Q: What surface does this nanobody cover on its target, small ribosomal subunit protein uS9 from Hydrogenovibrio crunogenus?

The target sequence is: MATEQYYGTGRRKNSVARVFLRAGSGKMTVNGRDVTEYFARETDLMVINQPLEATENADKFDVTITVTGGGTTGQAGAVRHGISRALVVFNEDNRSTLRQRGLLTRDARKVERKKVGLRKARRRPQFSKR

The starting nanobody (VHH) is: QVQLVESGGGLVQPGGSLRLSCAASGFKISAYGTTWVRQAPGKGPEWIATIGLGDITEYDDSTKGRFTISRDNAKNTLYLQMTSLKPEDTALYYCAKNRGLFFSKDLDSIDYRGPGTQVTVSS

Predicted complex (target, then binder):
Amino acid sequence: MATEQYYGTGRRKNSVARVFLRAGSGKMTVNGRDVTEYFARETDLMVINQPLEATENADKFDVTITVTGGGTTGQAGAVRHGISRALVVFNEDNRSTLRQRGLLTRDARKVERKKVGLRKARRRPQFSKR
Amino acid sequence: QVQLVESGGGLVQPGGSLRLSCAASGFKISAYGTTWVRQAPGKGPEWIATIGLGDITEYDDSTKGRFTISRDNAKNTLYLQMTSLKPEDTALYYCAKNRGLFFSKDLDSIDYRGPGTQVTVSS
Repeated sequence: MATEQYYGTGRRKNSVARVFLRAGSGKMTVNGRDVTEYFARETDLMVINQPLEATENADKFDVTITVTGGGTTGQAGAVRHGISRALVVFNEDNRSTLRQRGLLTRDARKVERKKVGLRKARRRPQFSKR
Repeated sequence: QVQLVESGGGLVQPGGSLRLSCAASGFKISAYGTTWVRQAPGKGPEWIATIGLGDITEYDDSTKGRFTISRDNAKNTLYLQMTSLKPEDTALYYCAKNRGLFFSKDLDSIDYRGPGTQVTVSS
């Protein structure tokens, strides 16, 4: 009997997201709608899924989201930010992983600017080849 | 109402090839993780491969290199290309929709499956 929720807020530009995590199996709703009905673009869905993927929690939670303001791209960023903060509430050990990936800041662009050129094959983590 | 319907199974000789199809409706195959699972008579279900957001794929080690998962988002259809088939590949093959957006190898993450298509590999 789990009534425990992990709450996080997220912000991006004029968008504000309120995120509630509960133990579950990956169901995600936004403003009362299925996440894929609310966010039509695949890139927005990829953005909001990043914190769950990064912490290996993608199918361990049901996620309820309320988002307001801004356009859909800003809303997706706000949702991502809120999920990241809720995951830290769930388990503080998630903080380092999420921070390293830039998922705890409101401005994800800073993380992408710091990435070294993505075309170099030798930059790939040793994991993918070895 | 989510529906998955597999086709393309049949009898094939060892070393042969088959392409399985899974027609999906009631959800966007481009958005959810979708998975092929097989089940031989008298055995438990076995995860084969999953494709998720961004066409990211992952395969079970026993079929890696012989089986290829793919999808056609415009037709809302999932595929499994099987080559170099062996008698131990004989099973009921079914496709499944994951509950969440992220793909998962955990069979408990499946919320809908199709009835399956029989693949029999025999000389």

A: The modelled site spans a helical surface and the loops beside it, although the starting nanobody has no reliable placement. All structures and binding effects here are computed, not measured, and may be mistaken. Residues are numbered sequentially along each chain, without an antibody scheme. Each variant is compared with its parent, the best design so far.

Q: What does p.Arg99Tyr + p.Asp106Asn do in the binder's CDR3 loop?

A: The score is essentially unchanged, and the parent stays. The mutations remove two opposite charges, but neither design settles into a pose whose contacts can be trusted.

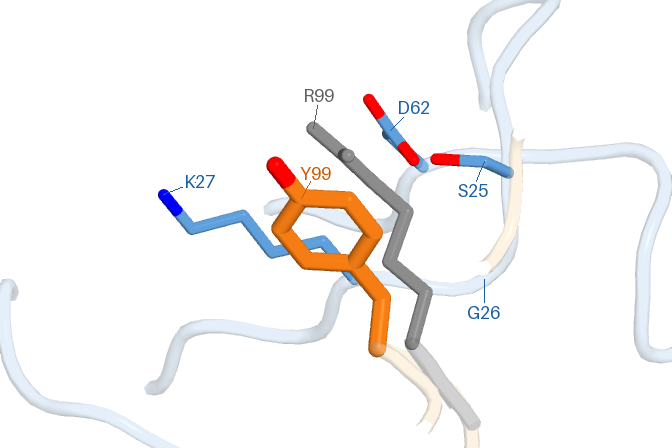
Mutation p.Arg99Tyr, with the old side chain gray, the new one orange, and target Ser25, Gly26, Lys27 and Asp62 blue. Throughout, dashed lines are the polar contacts of just the one model drawn; the text goes by what most predictions agree on, which may be fewer bonds.

Q: And p.Tyr32Ser + p.Phe103Leu, in CDR1 and CDR3?

A: This variant is inferior by the score and is dropped. Two aromatic rings give way to smaller side chains, but without a dependable pose, contacts cannot explain the decline.

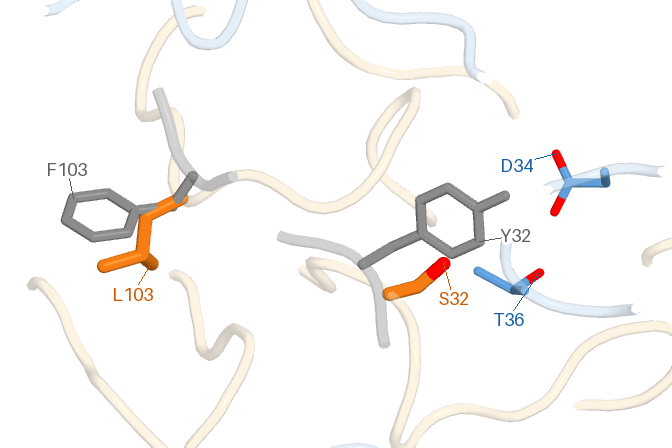
Mutations p.Tyr32Ser + p.Phe103Leu, with target Asp34 and Thr36.

Q: How about p.Leu53Lys + p.Arg99Asp, in CDR2 and CDR3?

A: It is less likely to bind, by the model, so the parent stays. One mutation charges a hydrophobic position and the other reverses a charge; placement remains uncertain.

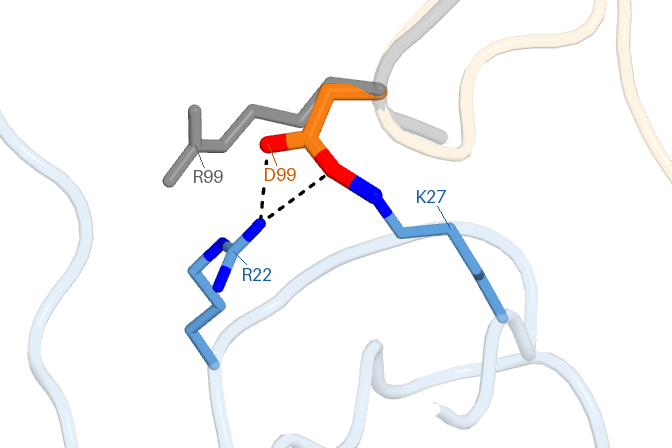
Mutation p.Arg99Asp, with the old binder laid onto the new pose and target Arg22 and Lys27.

Q: What follows from p.Ala31Leu + p.Phe102Leu, in CDR1 and CDR3?

A: The modelled interface improves, and this variant becomes the parent. A credible pose emerges: binder Leu31 rests against target Thr36 and Leu45, while binder Leu102 meets target Asn49, Glu53 and Ala58. Leucine plausibly offers more reach than alanine and an easier fit than a rigid ring, but neither mutation can be credited alone.

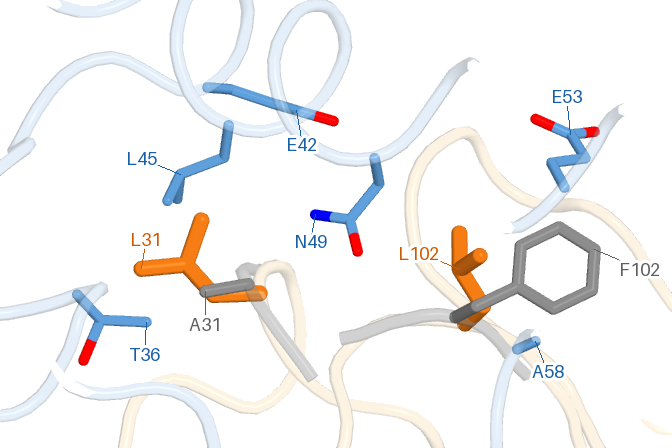
Mutations p.Ala31Leu + p.Phe102Leu, with target Thr36, Leu45, Asn49, Glu53 and Ala58.

Q: From that parent, what about p.Leu31Asn + p.Arg99Thr?

A: The modelled interaction gets much weaker, and the variant is discarded. The parent's Leu31 covers target Thr36 and Leu45, and its Arg99 hydrogen-bonds to target Ser25 and lies against Lys27. With small polar replacements, the pose becomes unreliable, perhaps because nonpolar contact is lost.

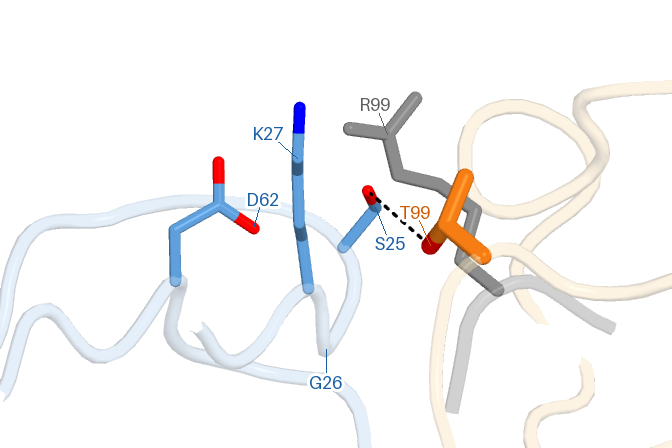
Mutation p.Arg99Thr, with target Ser25, Gly26 and Lys27.

Q: How does p.Tyr32Ala + p.Asp106Asn fare?

A: The modelled interface deteriorates, so neither mutation is kept. Binder Tyr32 hydrogen-bonds to target Asp34 and Thr36, whereas alanine makes no lasting contact. Binder Asn106 replaces a like-charge approach to target Asp59 with a hydrogen bond. Elsewhere, binder Arg71 gains a salt bridge to target Glu42, but binder Leu101 and Leu102 lose target Thr36 and Glu53, respectively. Losing the tyrosine probably outweighs the gains.

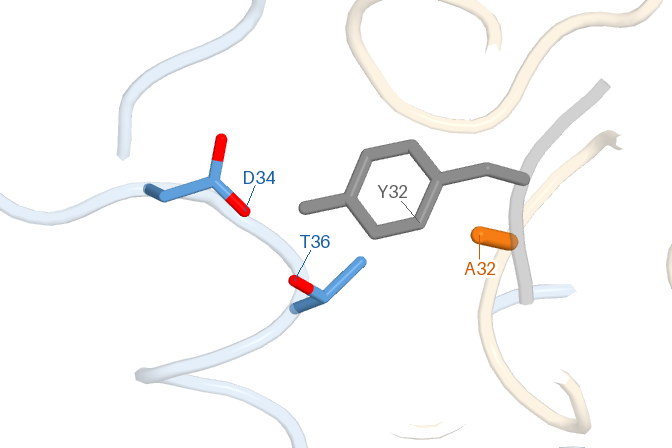
Mutation p.Tyr32Ala, with target Asp34 and Thr36.

Q: What does p.Arg99Tyr + p.Asp106Asn do on the current parent?

A: Here it is superior by the score, and both mutations carry forward. Binder Tyr99 still lies against target Ser25 and Lys27, though without arginine's hydrogen bond. Binder Asn106 only grazes target Asp59, but no longer puts a negative charge beside it. That relief may help, and the pair apparently needs a settled pose to matter.

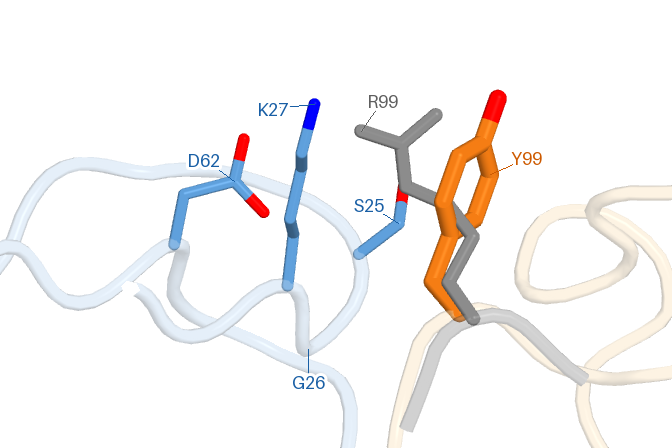
Mutation p.Arg99Tyr, with target Ser25, Gly26 and Lys27.

Q: What about p.Leu101Val alone, in CDR3?

A: Binding is less likely, by the model, and leucine stays. Binder Leu101 nestles against target Val35, Thr36 and Leu45, while valine merely brushes Thr36 and Asn49. Binder Leu31 also loses its packing, although binder Ser109 gains a hydrogen bond to the target's Ser25 backbone. Valine is hydrophobic too, so the likely problem is its shorter reach.

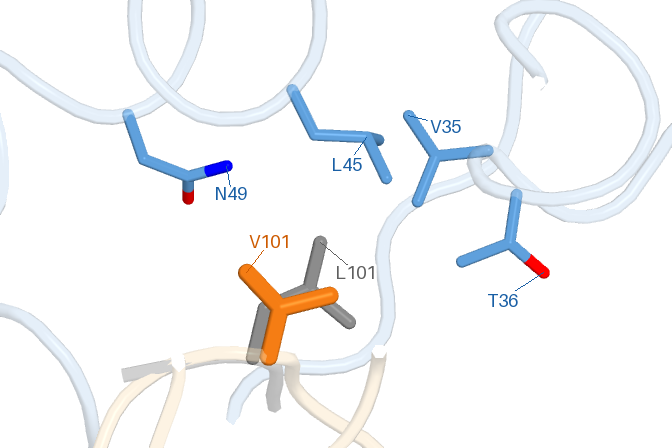
Mutation p.Leu101Val, with target Val35, Thr36, Leu45 and Asn49.

Q: And p.Tyr99Arg + p.Gly100Thr?

A: The modelled interaction holds about level, and the parent remains. Binder Arg99 regains its hydrogen bond to target Ser25 but lacks tyrosine's contact with Lys27. Binder Thr100, replacing a glycine with little contact, meets target Gly26 and hydrogen-bonds to the Ala58 backbone. Extra hydrogen bonds do not guarantee a predicted gain.

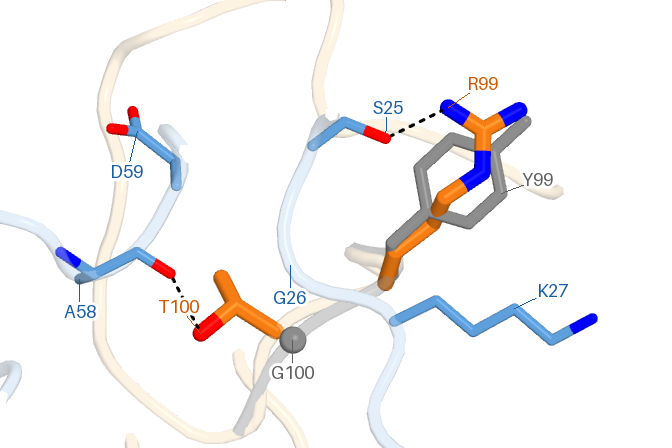
Mutations p.Tyr99Arg + p.Gly100Thr, with target Ser25, Gly26, Lys27 and Ala58.

Q: What happens with p.Leu53Trp + p.Leu102Asn?

A: The modelled interface deteriorates sharply, and both are rejected. Binder Leu53 sits against target Glu42, Leu45 and Met46, and binder Leu102 against Asn49, Leu52, Glu53 and Ala58; the variant has no trustworthy pose. Tryptophan may be too bulky for this helical surface, asparagine too polar, or both.

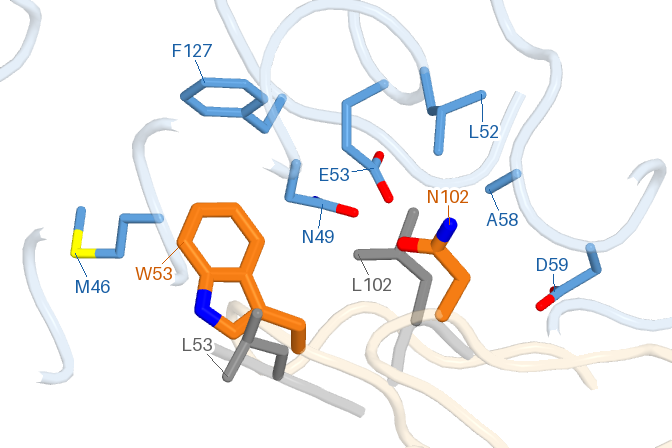
Mutations p.Leu53Trp + p.Leu102Asn, with target Met46, Asn49, Leu52 and Glu53.

Q: What about restoring two starting residues, p.Tyr99Arg + p.Leu102Phe?

A: That is far inferior by the score, so the parent stands. Binder Tyr99's loop contacts and Leu102's largely helical ones give way to an uncertain placement. Since other variants hold a pose with Arg99, the likelier cause is phenylalanine fitting poorly where leucine sits.

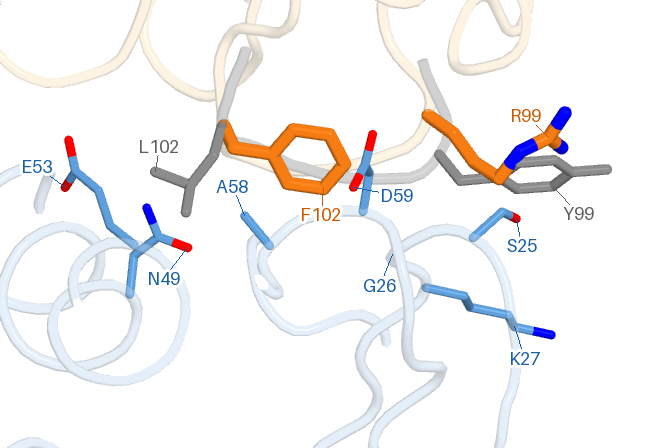
Mutations p.Tyr99Arg + p.Leu102Phe, with target Ser25, Lys27, Asn49, Glu53 and Ala58.

Q: How does p.Ile56Lys + p.Gly100Ser, in CDR2 and CDR3, compare?

A: The modelled interaction gets slightly stronger, making this the parent. Where binder Ile56 hardly reaches target Glu53, lysine forms a salt bridge. Binder Gly100 only skims target Ser25 and Gly26, whereas serine hydrogen-bonds to the Ala58 backbone. Binder Tyr99 also picks up target Gly26. Either mutation could supply the small gain.

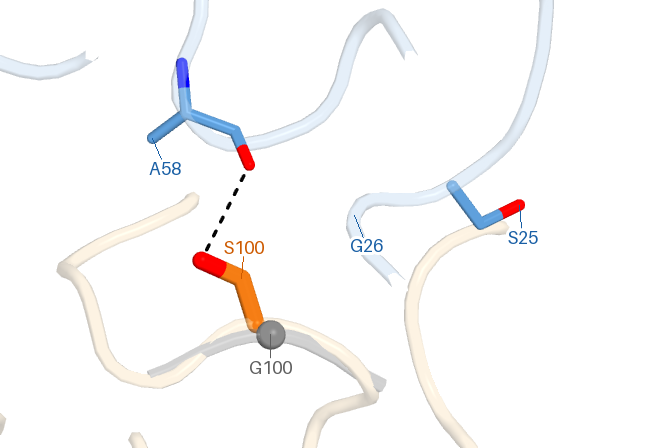
Mutation p.Gly100Ser, with target Ser25, Gly26 and Ala58.

Q: And p.Leu53Phe + p.Gly54Asp, both in CDR2?

A: By the model, this variant is less likely to bind, and it is set aside. Binder Phe53 keeps target Leu45 and Met46 but loses Glu42. Binder Asp54, replacing a lightly touching glycine, brings negative charge near target Glu53. Binder Leu31 also loses target Leu45, and binder Tyr99 loses target Lys27. Repulsion and a poorer fit may both contribute.

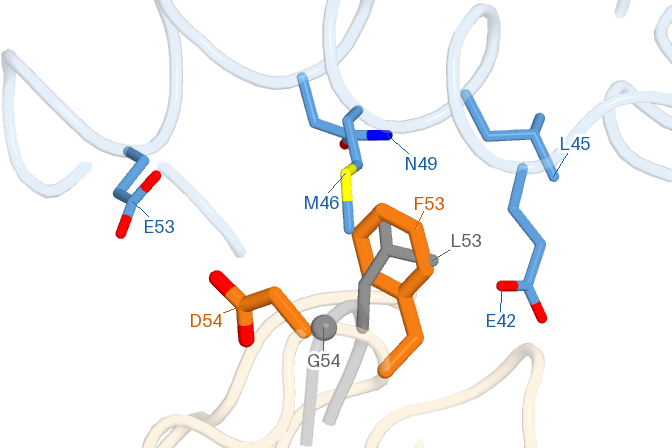
Mutations p.Leu53Phe + p.Gly54Asp, with target Glu42, Leu45, Met46 and Glu53.

Q: What does p.Phe103Leu do by itself?

A: The modelled interface improves greatly, and the mutation is kept. Contacts do not explain this, since either binder residue only grazes target Ala58. The same mutation accompanies p.Tyr32Ser in an earlier, inferior variant, so a partner mutation or a different parent can evidently mask its benefit.

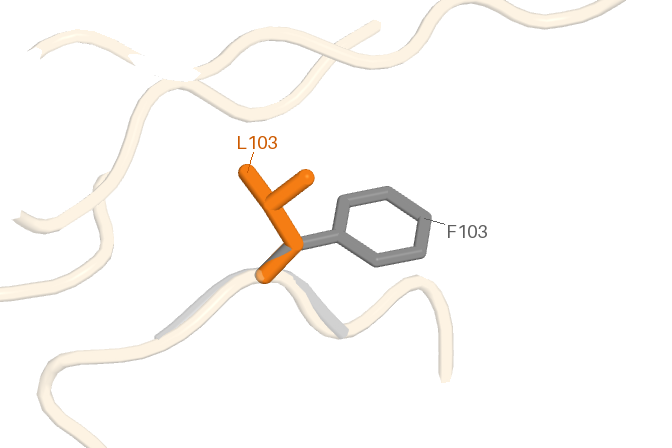
Mutation p.Phe103Leu, with no target residue close enough to draw.

Q: What about p.Ser104Tyr + p.Ser109Asn, in CDR3?

A: The modelled interaction becomes far weaker, leaving the parent in place. Binder Ser104 hydrogen-bonds to target Asp59, while binder Ser109 lightly touches target Ser25 and Asp59. The variant cannot be placed reliably. Tyrosine may crowd a spot suited to serine, though its effect is not isolated.

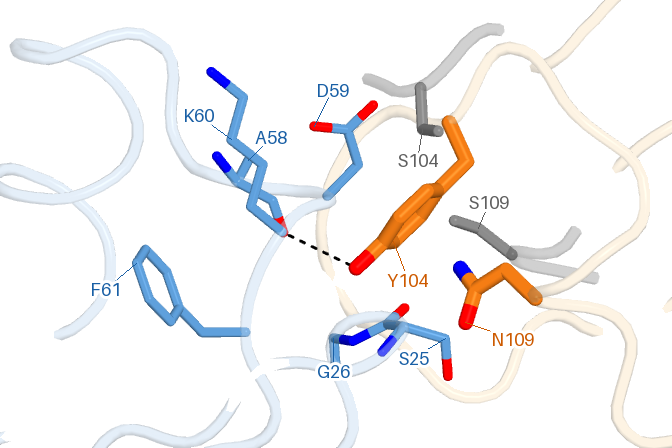
Mutations p.Ser104Tyr + p.Ser109Asn, with target Ser25, Ala58, Asp59 and Lys60.

Q: And p.Leu31Gln + p.Tyr32Asp, in CDR1?

A: Binding is much less likely, by the model, and the variant is dropped. The parent's Leu31 contacts target Thr36, Glu42 and Leu45, and its Tyr32 hydrogen-bonds to Asp34 and Thr36; no convincing pose survives their replacement. Glutamine presumably packs less well, and aspartate may repel target Asp34.

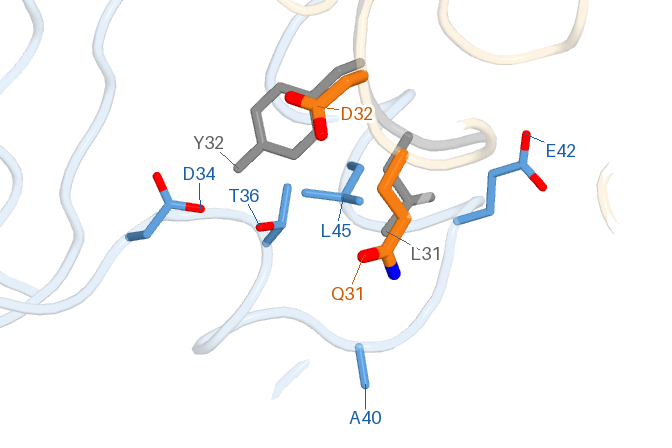
Mutations p.Leu31Gln + p.Tyr32Asp, with target Asp34, Thr36, Glu42 and Leu45.

Q: Which design is best overall?

A: It carries p.Ala31Leu + p.Ile56Lys + p.Arg99Tyr + p.Gly100Ser + p.Phe102Leu + p.Phe103Leu + p.Asp106Asn. It is far superior to the start by the score, with a confidently predicted interface.

Its sequence is: QVQLVESGGGLVQPGGSLRLSCAASGFKISLYGTTWVRQAPGKGPEWIATIGLGDKTEYDDSTKGRFTISRDNAKNTLYLQMTSLKPEDTALYYCAKNYSLLLSKNLDSIDYRGPGTQVTVSS

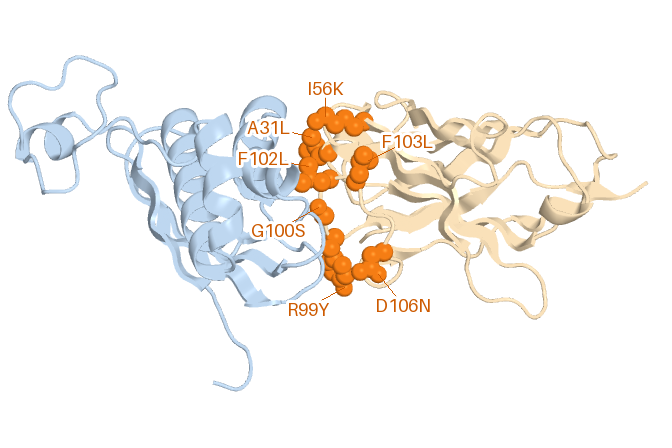
The final complex, with the target pale blue, the binder pale orange, and side chains differing from the start as orange spheres.

Q: What does this target want from a binder?

A: The predictions favor leucines at binder positions 31, 53 and 101, gathered around target Leu45, and at 102, against target Asn49, Leu52, Glu53 and Ala58. Leucine is also strongly favored over phenylalanine at binder position 103, despite making little contact.

Around that core, they favor binder Tyr32 hydrogen-bonding to target Asp34 and Thr36, binder Tyr99 along the target's Ser25 to Lys27 loop, and small hydroxyl side chains at binder positions 100 and 104 for the target's Ala58 backbone and Asp59. Binder Lys56 complements target Glu53, and neutral binder Asn106 avoids repelling target Asp59. Most of these preferences are inferred from paired mutations.

The predictions argue against shortening binder Leu101, removing the ring at 32, putting polar residues at 31 or 102, adding aromatic bulk at 53, 102 or 104, and placing acidic side chains near target Asp34, Glu53 or Asp59.